Designing an antibody Fv against a DUF2188 domain protein

The surface covered by this binder spans strands, loops and a helix of a DUF2188 domain-containing protein from an Acidimicrobiaceae bacterium, and it mixes exposed aromatic side chains with acidic ones. The complexes described here are models, and every binding outcome is predicted from them rather than measured.

Target sequence: MTNTAAEASADARPDEIFHVQATPGDGWWGITVDELDTVFAQTRRFEDVEAEARSAIAFWFDVDESRVGGIVVTAAEVAAS

Starting Fv: VH: QVQLVQSGAEVKKPGSSVKVSCKASGGTSSSSTISWVRQAPGQGLEWMGWISITTGKPNYAQKFQGRVIITADESSNTAYMELNSLKSEDTAVYYCAKQEKKIKIKGKSIATNILIIWGQGTMVTVSS VL: DIVLTQTPLSLPVSLGDQASISCRSSQSMFPEILSKLLHWYLQKPGQSPKLLIYKVSERFSGVPDRFSGSGSGTDFTLKISRVEAEDLGVYFCSQGVNYRLITFGAGTKLELK

Binder residues are marked HC (heavy chain) or LC (light chain) and numbered sequentially along each chain. Unmarked residues belong to the target.

At the start, HC Trp50 and HC Lys101 lie against Phe59, and HC Ser52, HC Thr54 and HC Lys101 make polar contacts with Asp62. LC Phe30 covers Gly30, Thr32 and Phe40. LC Tyr99 hydrogen-bonds backbone to backbone with Phe40 and rests along the helix from Glu52 to Phe59. Each candidate is compared with the working design, the best so far.

What follows from HC p.Lys101Arg plus LC p.Lys36Gln + p.Gly96Asp + p.Ile102Leu?

Prediction: the candidate ranks about level, so the starting design stays. In CDR-H3, arginine keeps lysine's positive charge, its salt bridge to Asp62 and its hydrogen bond to the Phe59 backbone. LC Gln36 gives up a salt bridge to Asp37, but as the pose shifts HC Lys57 finds one with Asp64, which may compensate.

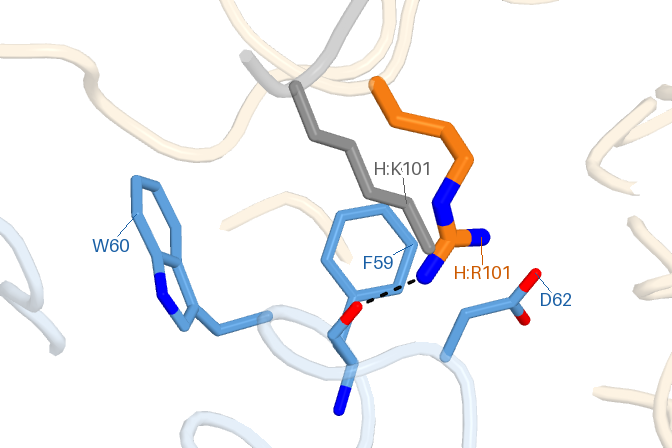
HC p.Lys101Arg beside Phe59, Trp60 and Asp62, with the old side chain gray, the new one orange and target residues blue. Throughout, dashed lines are the polar contacts of just the one model drawn; a bond that most other predictions lack is treated as absent in the text.

How does HC p.Ser31Ala + p.Thr54Phe plus LC p.Glu32Ile + p.Arg100Leu compare?

Prediction: the calculation disfavors it. The model cannot place this binder reliably, so its contacts are unknown. Phenylalanine cannot reproduce the HC Thr54 hydrogen bond to Asp62, nor leucine the LC Arg100 salt bridge to Glu52, and either could matter.

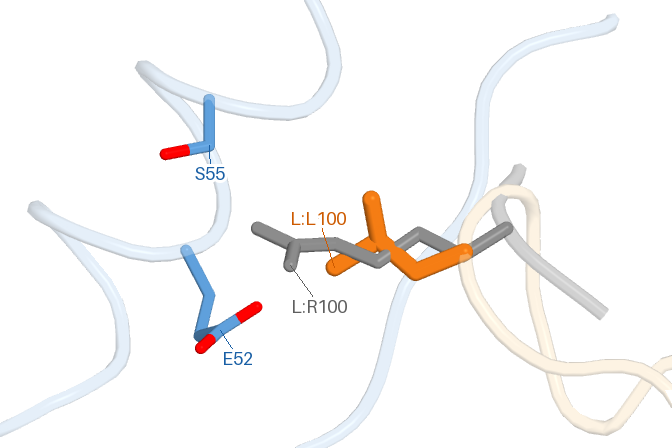
LC p.Arg100Leu with Glu52 and Ser55.

What about HC p.Lys57Leu plus LC p.Arg100Leu?

Prediction: binding is weaker. In a shifted pose, HC Leu57 touches Asp64, and LC Leu100 trades the Glu52 salt bridge for contact with Ser55 and Phe59. The bridge from LC Lys36 to Asp37 also goes. Removing two positive charges plausibly suits this acidic surface poorly.

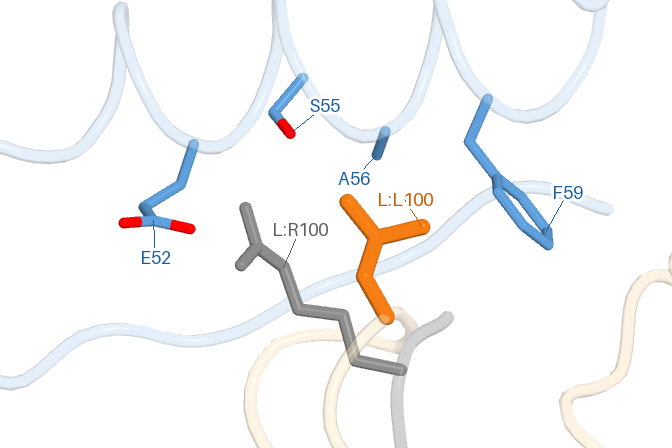
LC p.Arg100Leu with Glu52, Ser55, Ala56 and Phe59.

Where does HC p.Lys101Asn plus LC p.Phe30Leu rank?

Prediction: it ranks lower. HC Asn101 still touches Phe59 but loses lysine's polar bonds. In CDR-L1, LC Leu30 makes no lasting contact where the broad phenylalanine ring covered the strands, and the backbone bond between LC Tyr99 and Phe40 disappears. With both chains affected, neither replacement can be singled out.

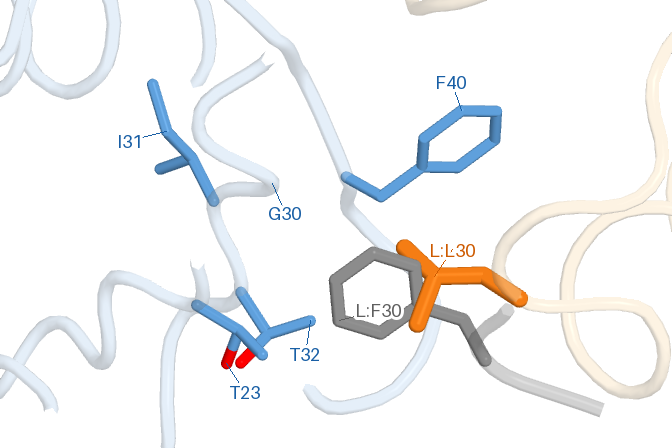
LC p.Phe30Leu with Thr23, Gly30, Ile31, Thr32 and Phe40.

What happens with HC p.Ser109Gly + p.Ala111Leu plus LC p.Leu37Ile + p.Tyr99Phe?

Prediction: affinity is about unchanged, and the candidate is set aside. The larger HC Leu111 reaches Val39 and Phe59 as well as Trp60, and LC Ile37 meets Phe40. LC Phe99 loses the backbone bond to Phe40 but keeps all of tyrosine's packing, suggesting that the ring can do that job without a hydroxyl.

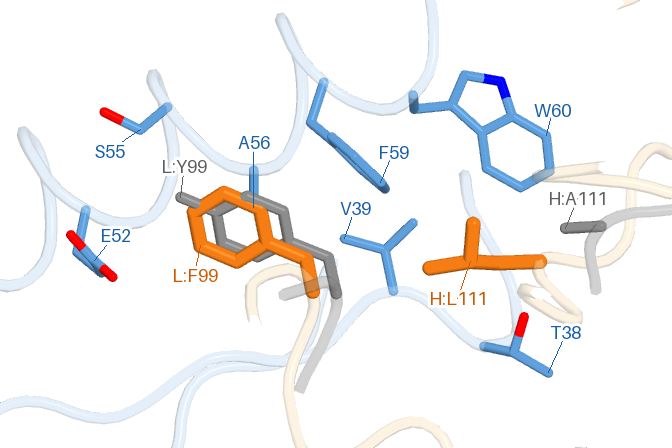
LC p.Tyr99Phe and HC p.Ala111Leu with Thr38, Val39, Glu52, Ser55, Ala56, Phe59 and Trp60.

What does HC p.Thr112Pro do alone?

Prediction: there is no clear gain or loss, and the threonine stays. It only grazes Trp60, and proline makes no persistent contact. This CDR-H3 position appears to tolerate a more constrained backbone.

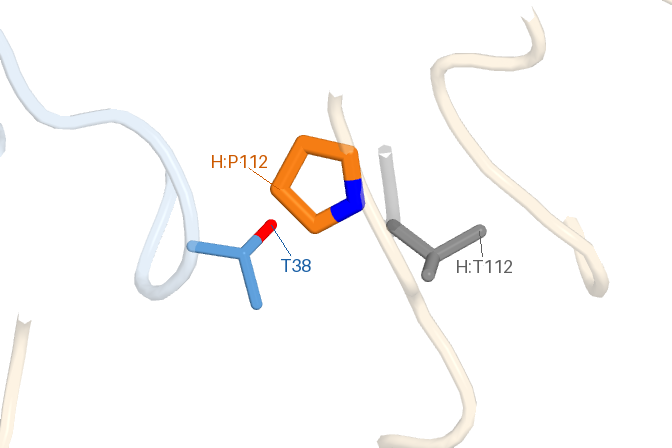
HC p.Thr112Pro near Thr38.

How does HC p.Ser31Ala + p.Thr54Ser plus LC p.Phe30Thr + p.Tyr99Pro fare?

Prediction: affinity is lower. HC Ser54 preserves the hydrogen bond to Asp62, but the pose moves and LC Thr30 merely brushes the strands. LC Pro99, which has no backbone NH, loses the bond to Phe40 and touches only Phe59. Losing two aromatic rings is the likely cost.

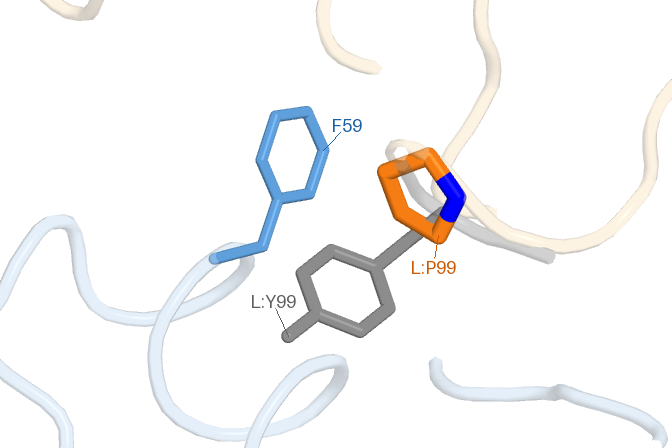
LC p.Tyr99Pro near Phe59, with the old binder laid onto the new pose.

What comes of LC p.Ile33Glu + p.Leu37Phe?

Prediction: binding is stronger, and this becomes the working design. LC Glu33 lies against Phe40, whereas isoleucine lay against Thr32. LC Phe37 has no stable contact. As the pose shifts, LC Gln27 hydrogen-bonds to Arg44 and HC Lys102 to the Trp60 backbone. The benefit may come from reseating CDR-L1, since the new side chains themselves explain little.

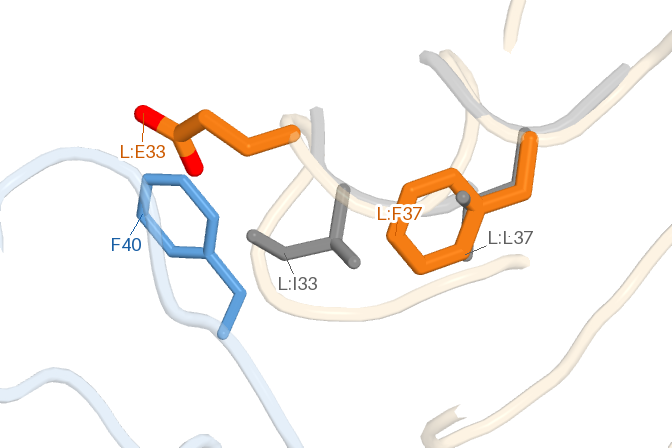
LC p.Ile33Glu + p.Leu37Phe near Phe40, with the old binder laid onto the new pose.

What is the effect of LC p.Ser28Tyr?

Prediction: the rank hardly moves, so serine is kept. Tyrosine leans on Asp26, which serine only skimmed, but LC Gln27 lets go of Arg44 and LC Phe30 leaves Trp28. The added bulk seems to exchange one contact for others.

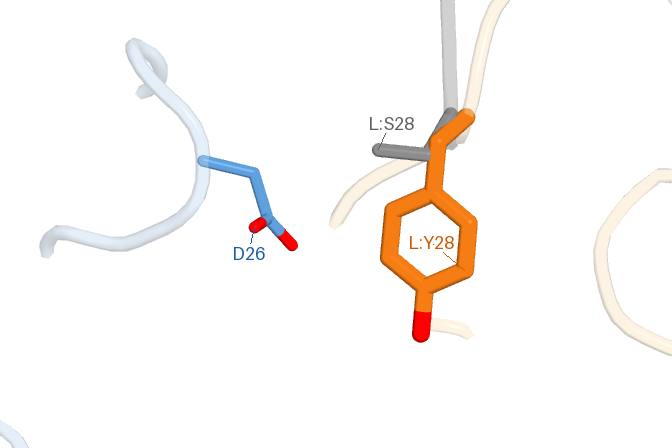
LC p.Ser28Tyr beside Asp26.

How does LC p.Leu34Ile + p.Tyr99Arg rank?

Prediction: this is a loss. LC Ile34 keeps leucine's contacts with Phe40, Ala41 and Gln42. Tyrosine touches only Phe59 in the current pose, and LC Arg99 adds a salt bridge to Glu52 and a hydrogen bond to Ser55, while LC Asn98 leaves Ala41 and Glu52. The contacts do not readily explain the result: an extra salt bridge is no guarantee of a gain.

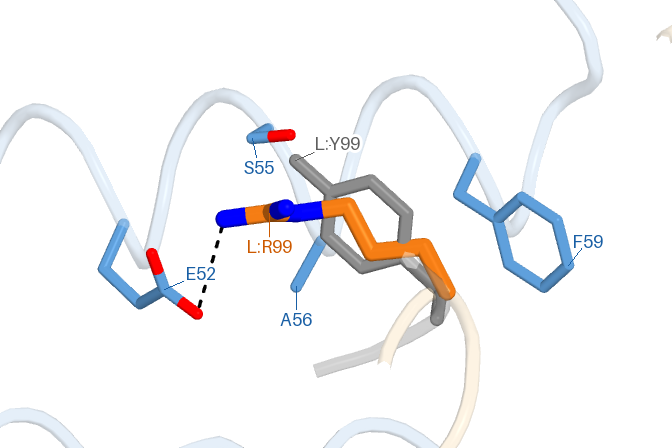
LC p.Tyr99Arg with Glu52, Ser55, Ala56 and Phe59.

What about HC p.Thr54Ser + p.Lys101Arg + p.Ile110Asp plus LC p.Phe30Asn?

Prediction: binding is far weaker. HC Ser54 and HC Arg101 both hold on to Asp62. However, the pose shifts, and LC Asn30 keeps none of phenylalanine's broad contact with Thr23, Pro24, Gly25, Trp28 and Gly30. That loss is a likely cause, though HC Asp110 also brings negative charge toward an acidic target.

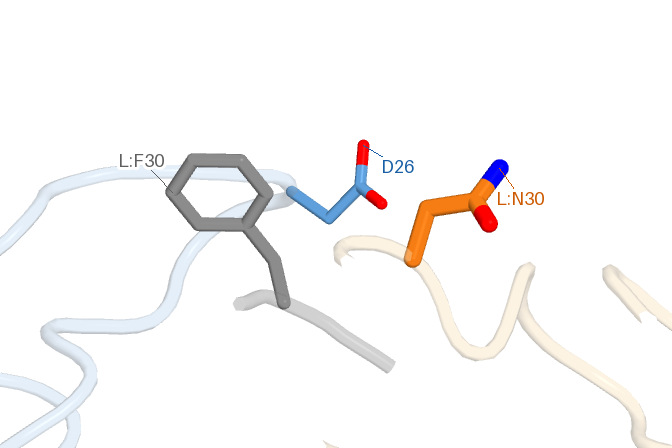
LC p.Phe30Asn near Asp26, with the old binder laid onto the new pose.

What follows from HC p.Ala111Ser + p.Ile114Val + p.Ile116Ala plus LC p.Pro31Glu?

Prediction: the calculation favors it, and all four replacements are carried forward. HC Ser111, small and polar, touches Thr38 as well as Trp60, and HC Ser109 also settles on Trp60 in a shifted pose. HC Val114 and HC Ala116 stay off the target, while LC Glu31 gives up proline's contact with Gly30. A better CDR-H3 fit is plausible, but no single replacement can take the credit.

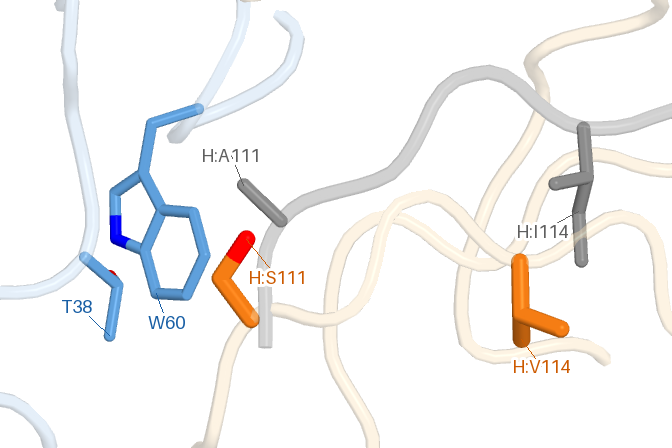
HC p.Ala111Ser + p.Ile114Val with Thr38 and Trp60.

Where does HC p.Lys101His + p.Lys108Leu plus LC p.Met29His + p.Tyr99Leu stand?

Prediction: it ranks lower. HC His101 turns to Trp60 and drops the Asp62 salt bridge, and HC Thr54 loses Asp62 too. LC His29 leaves Trp28 and Gly30. By now LC Tyr99 again bonds to Phe40 and lies along the helix, whereas leucine reaches only Phe59, so the missing ring may contribute.

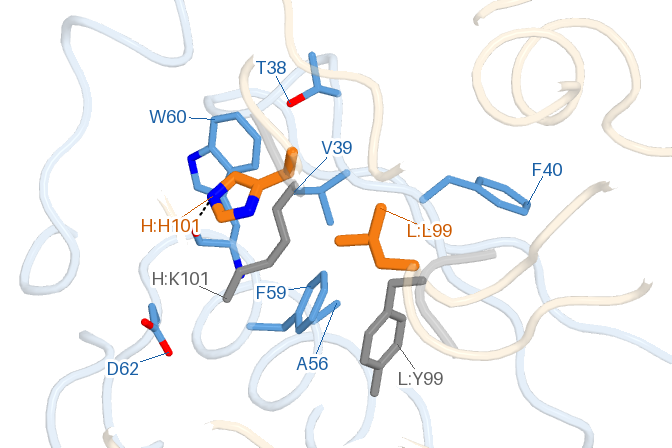
LC p.Tyr99Leu and HC p.Lys101His with Thr38, Val39, Phe40, Ala56, Phe59, Trp60 and Asp62.

What does LC p.Val56Gly do alone?

Prediction: affinity is higher, and the glycine joins the working design. Neither residue at this CDR-L2 position has a lasting contact with the target. Elsewhere, HC Lys108 gains a salt bridge to Asp37, LC Gln27 a hydrogen bond to Gln42, and LC Phe30 a contact with Ala41. The effect looks indirect, perhaps giving neighboring loops room to settle.

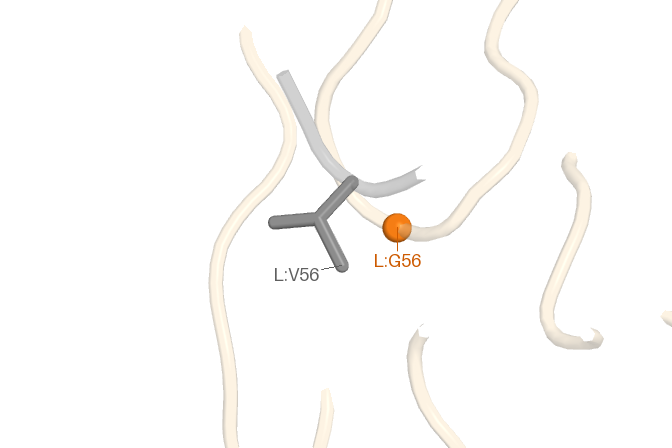
LC p.Val56Gly, with no target residue close enough to be drawn.

And how does HC p.Lys101His fare by itself?

Prediction: binding is much the same, so lysine stays. Histidine loses the Asp62 salt bridge but packs against Phe59 and Trp60 and hydrogen-bonds to both backbones. The bridge therefore seems replaceable, and histidine alone probably does not explain the earlier loss in which it took part.

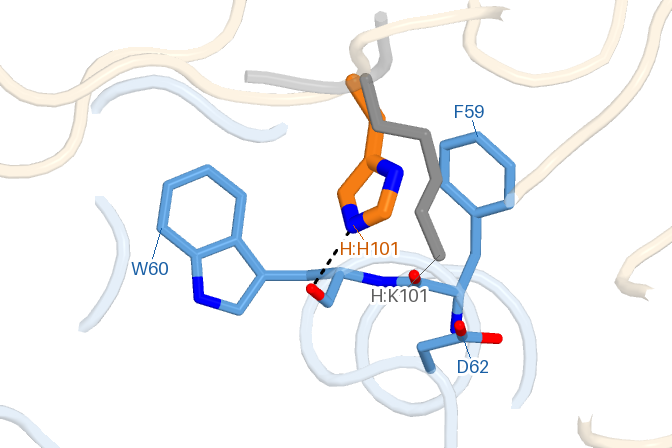
HC p.Lys101His with Phe59, Trp60 and Asp62.

The best design overall carries HC p.Ala111Ser + p.Ile114Val + p.Ile116Ala plus LC p.Pro31Glu + p.Ile33Glu + p.Leu37Phe + p.Val56Gly. Its predicted binding is far stronger than that of the start, and its interface is modeled with confidence.

Final Fv: VH: QVQLVQSGAEVKKPGSSVKVSCKASGGTSSSSTISWVRQAPGQGLEWMGWISITTGKPNYAQKFQGRVIITADESSNTAYMELNSLKSEDTAVYYCAKQEKKIKIKGKSISTNVLAIWGQGTMVTVSS VL: DIVLTQTPLSLPVSLGDQASISCRSSQSMFEEELSKFLHWYLQKPGQSPKLLIYKGSERFSGVPDRFSGSGSGTDFTLKISRVEAEDLGVYFCSQGVNYRLITFGAGTKLELK

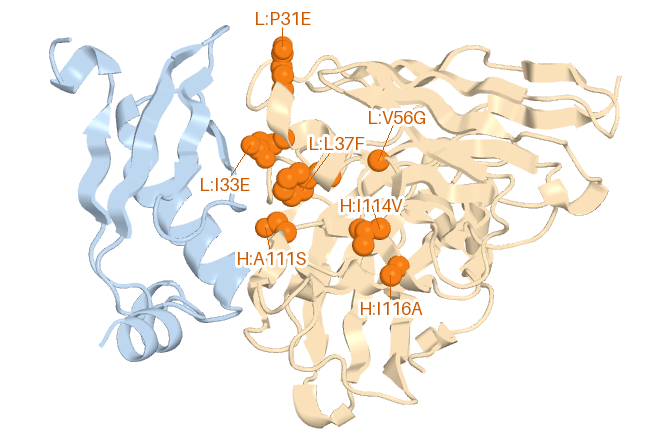
The whole final complex, with the target pale blue, the binder pale orange and side chains that differ from the start as orange spheres.

The predictions favor aromatic rings at LC 30, over the strands and Phe40, and at LC 99, along the helix. Every candidate that removes either ring ranks lower, although always with other replacements present. They also favor a cluster around Phe40, which in the final model includes LC Glu33, LC Phe37 and LC Val97.

On the heavy chain, the favored design places HC Trp50 against Phe59, small hydroxyl side chains at HC 52 and HC 54 beside Asp62, and HC Ser111 in hydrogen bonds with Thr38. HC 101 appears to need a side chain that both packs and hydrogen-bonds at the Phe59 and Trp60 end of the helix, as lysine, arginine and histidine can. Positive charges meet the acidic rim: LC Arg100 at Glu52, HC Lys57 at Glu65 and HC Lys108 at Asp37.

The calculations argue against stripping the two light-chain rings or swapping several polar partners of the acidic residues for hydrophobic ones. They also suggest looking just outside the interface, where glycine at LC 56 brings a predicted gain without touching the target.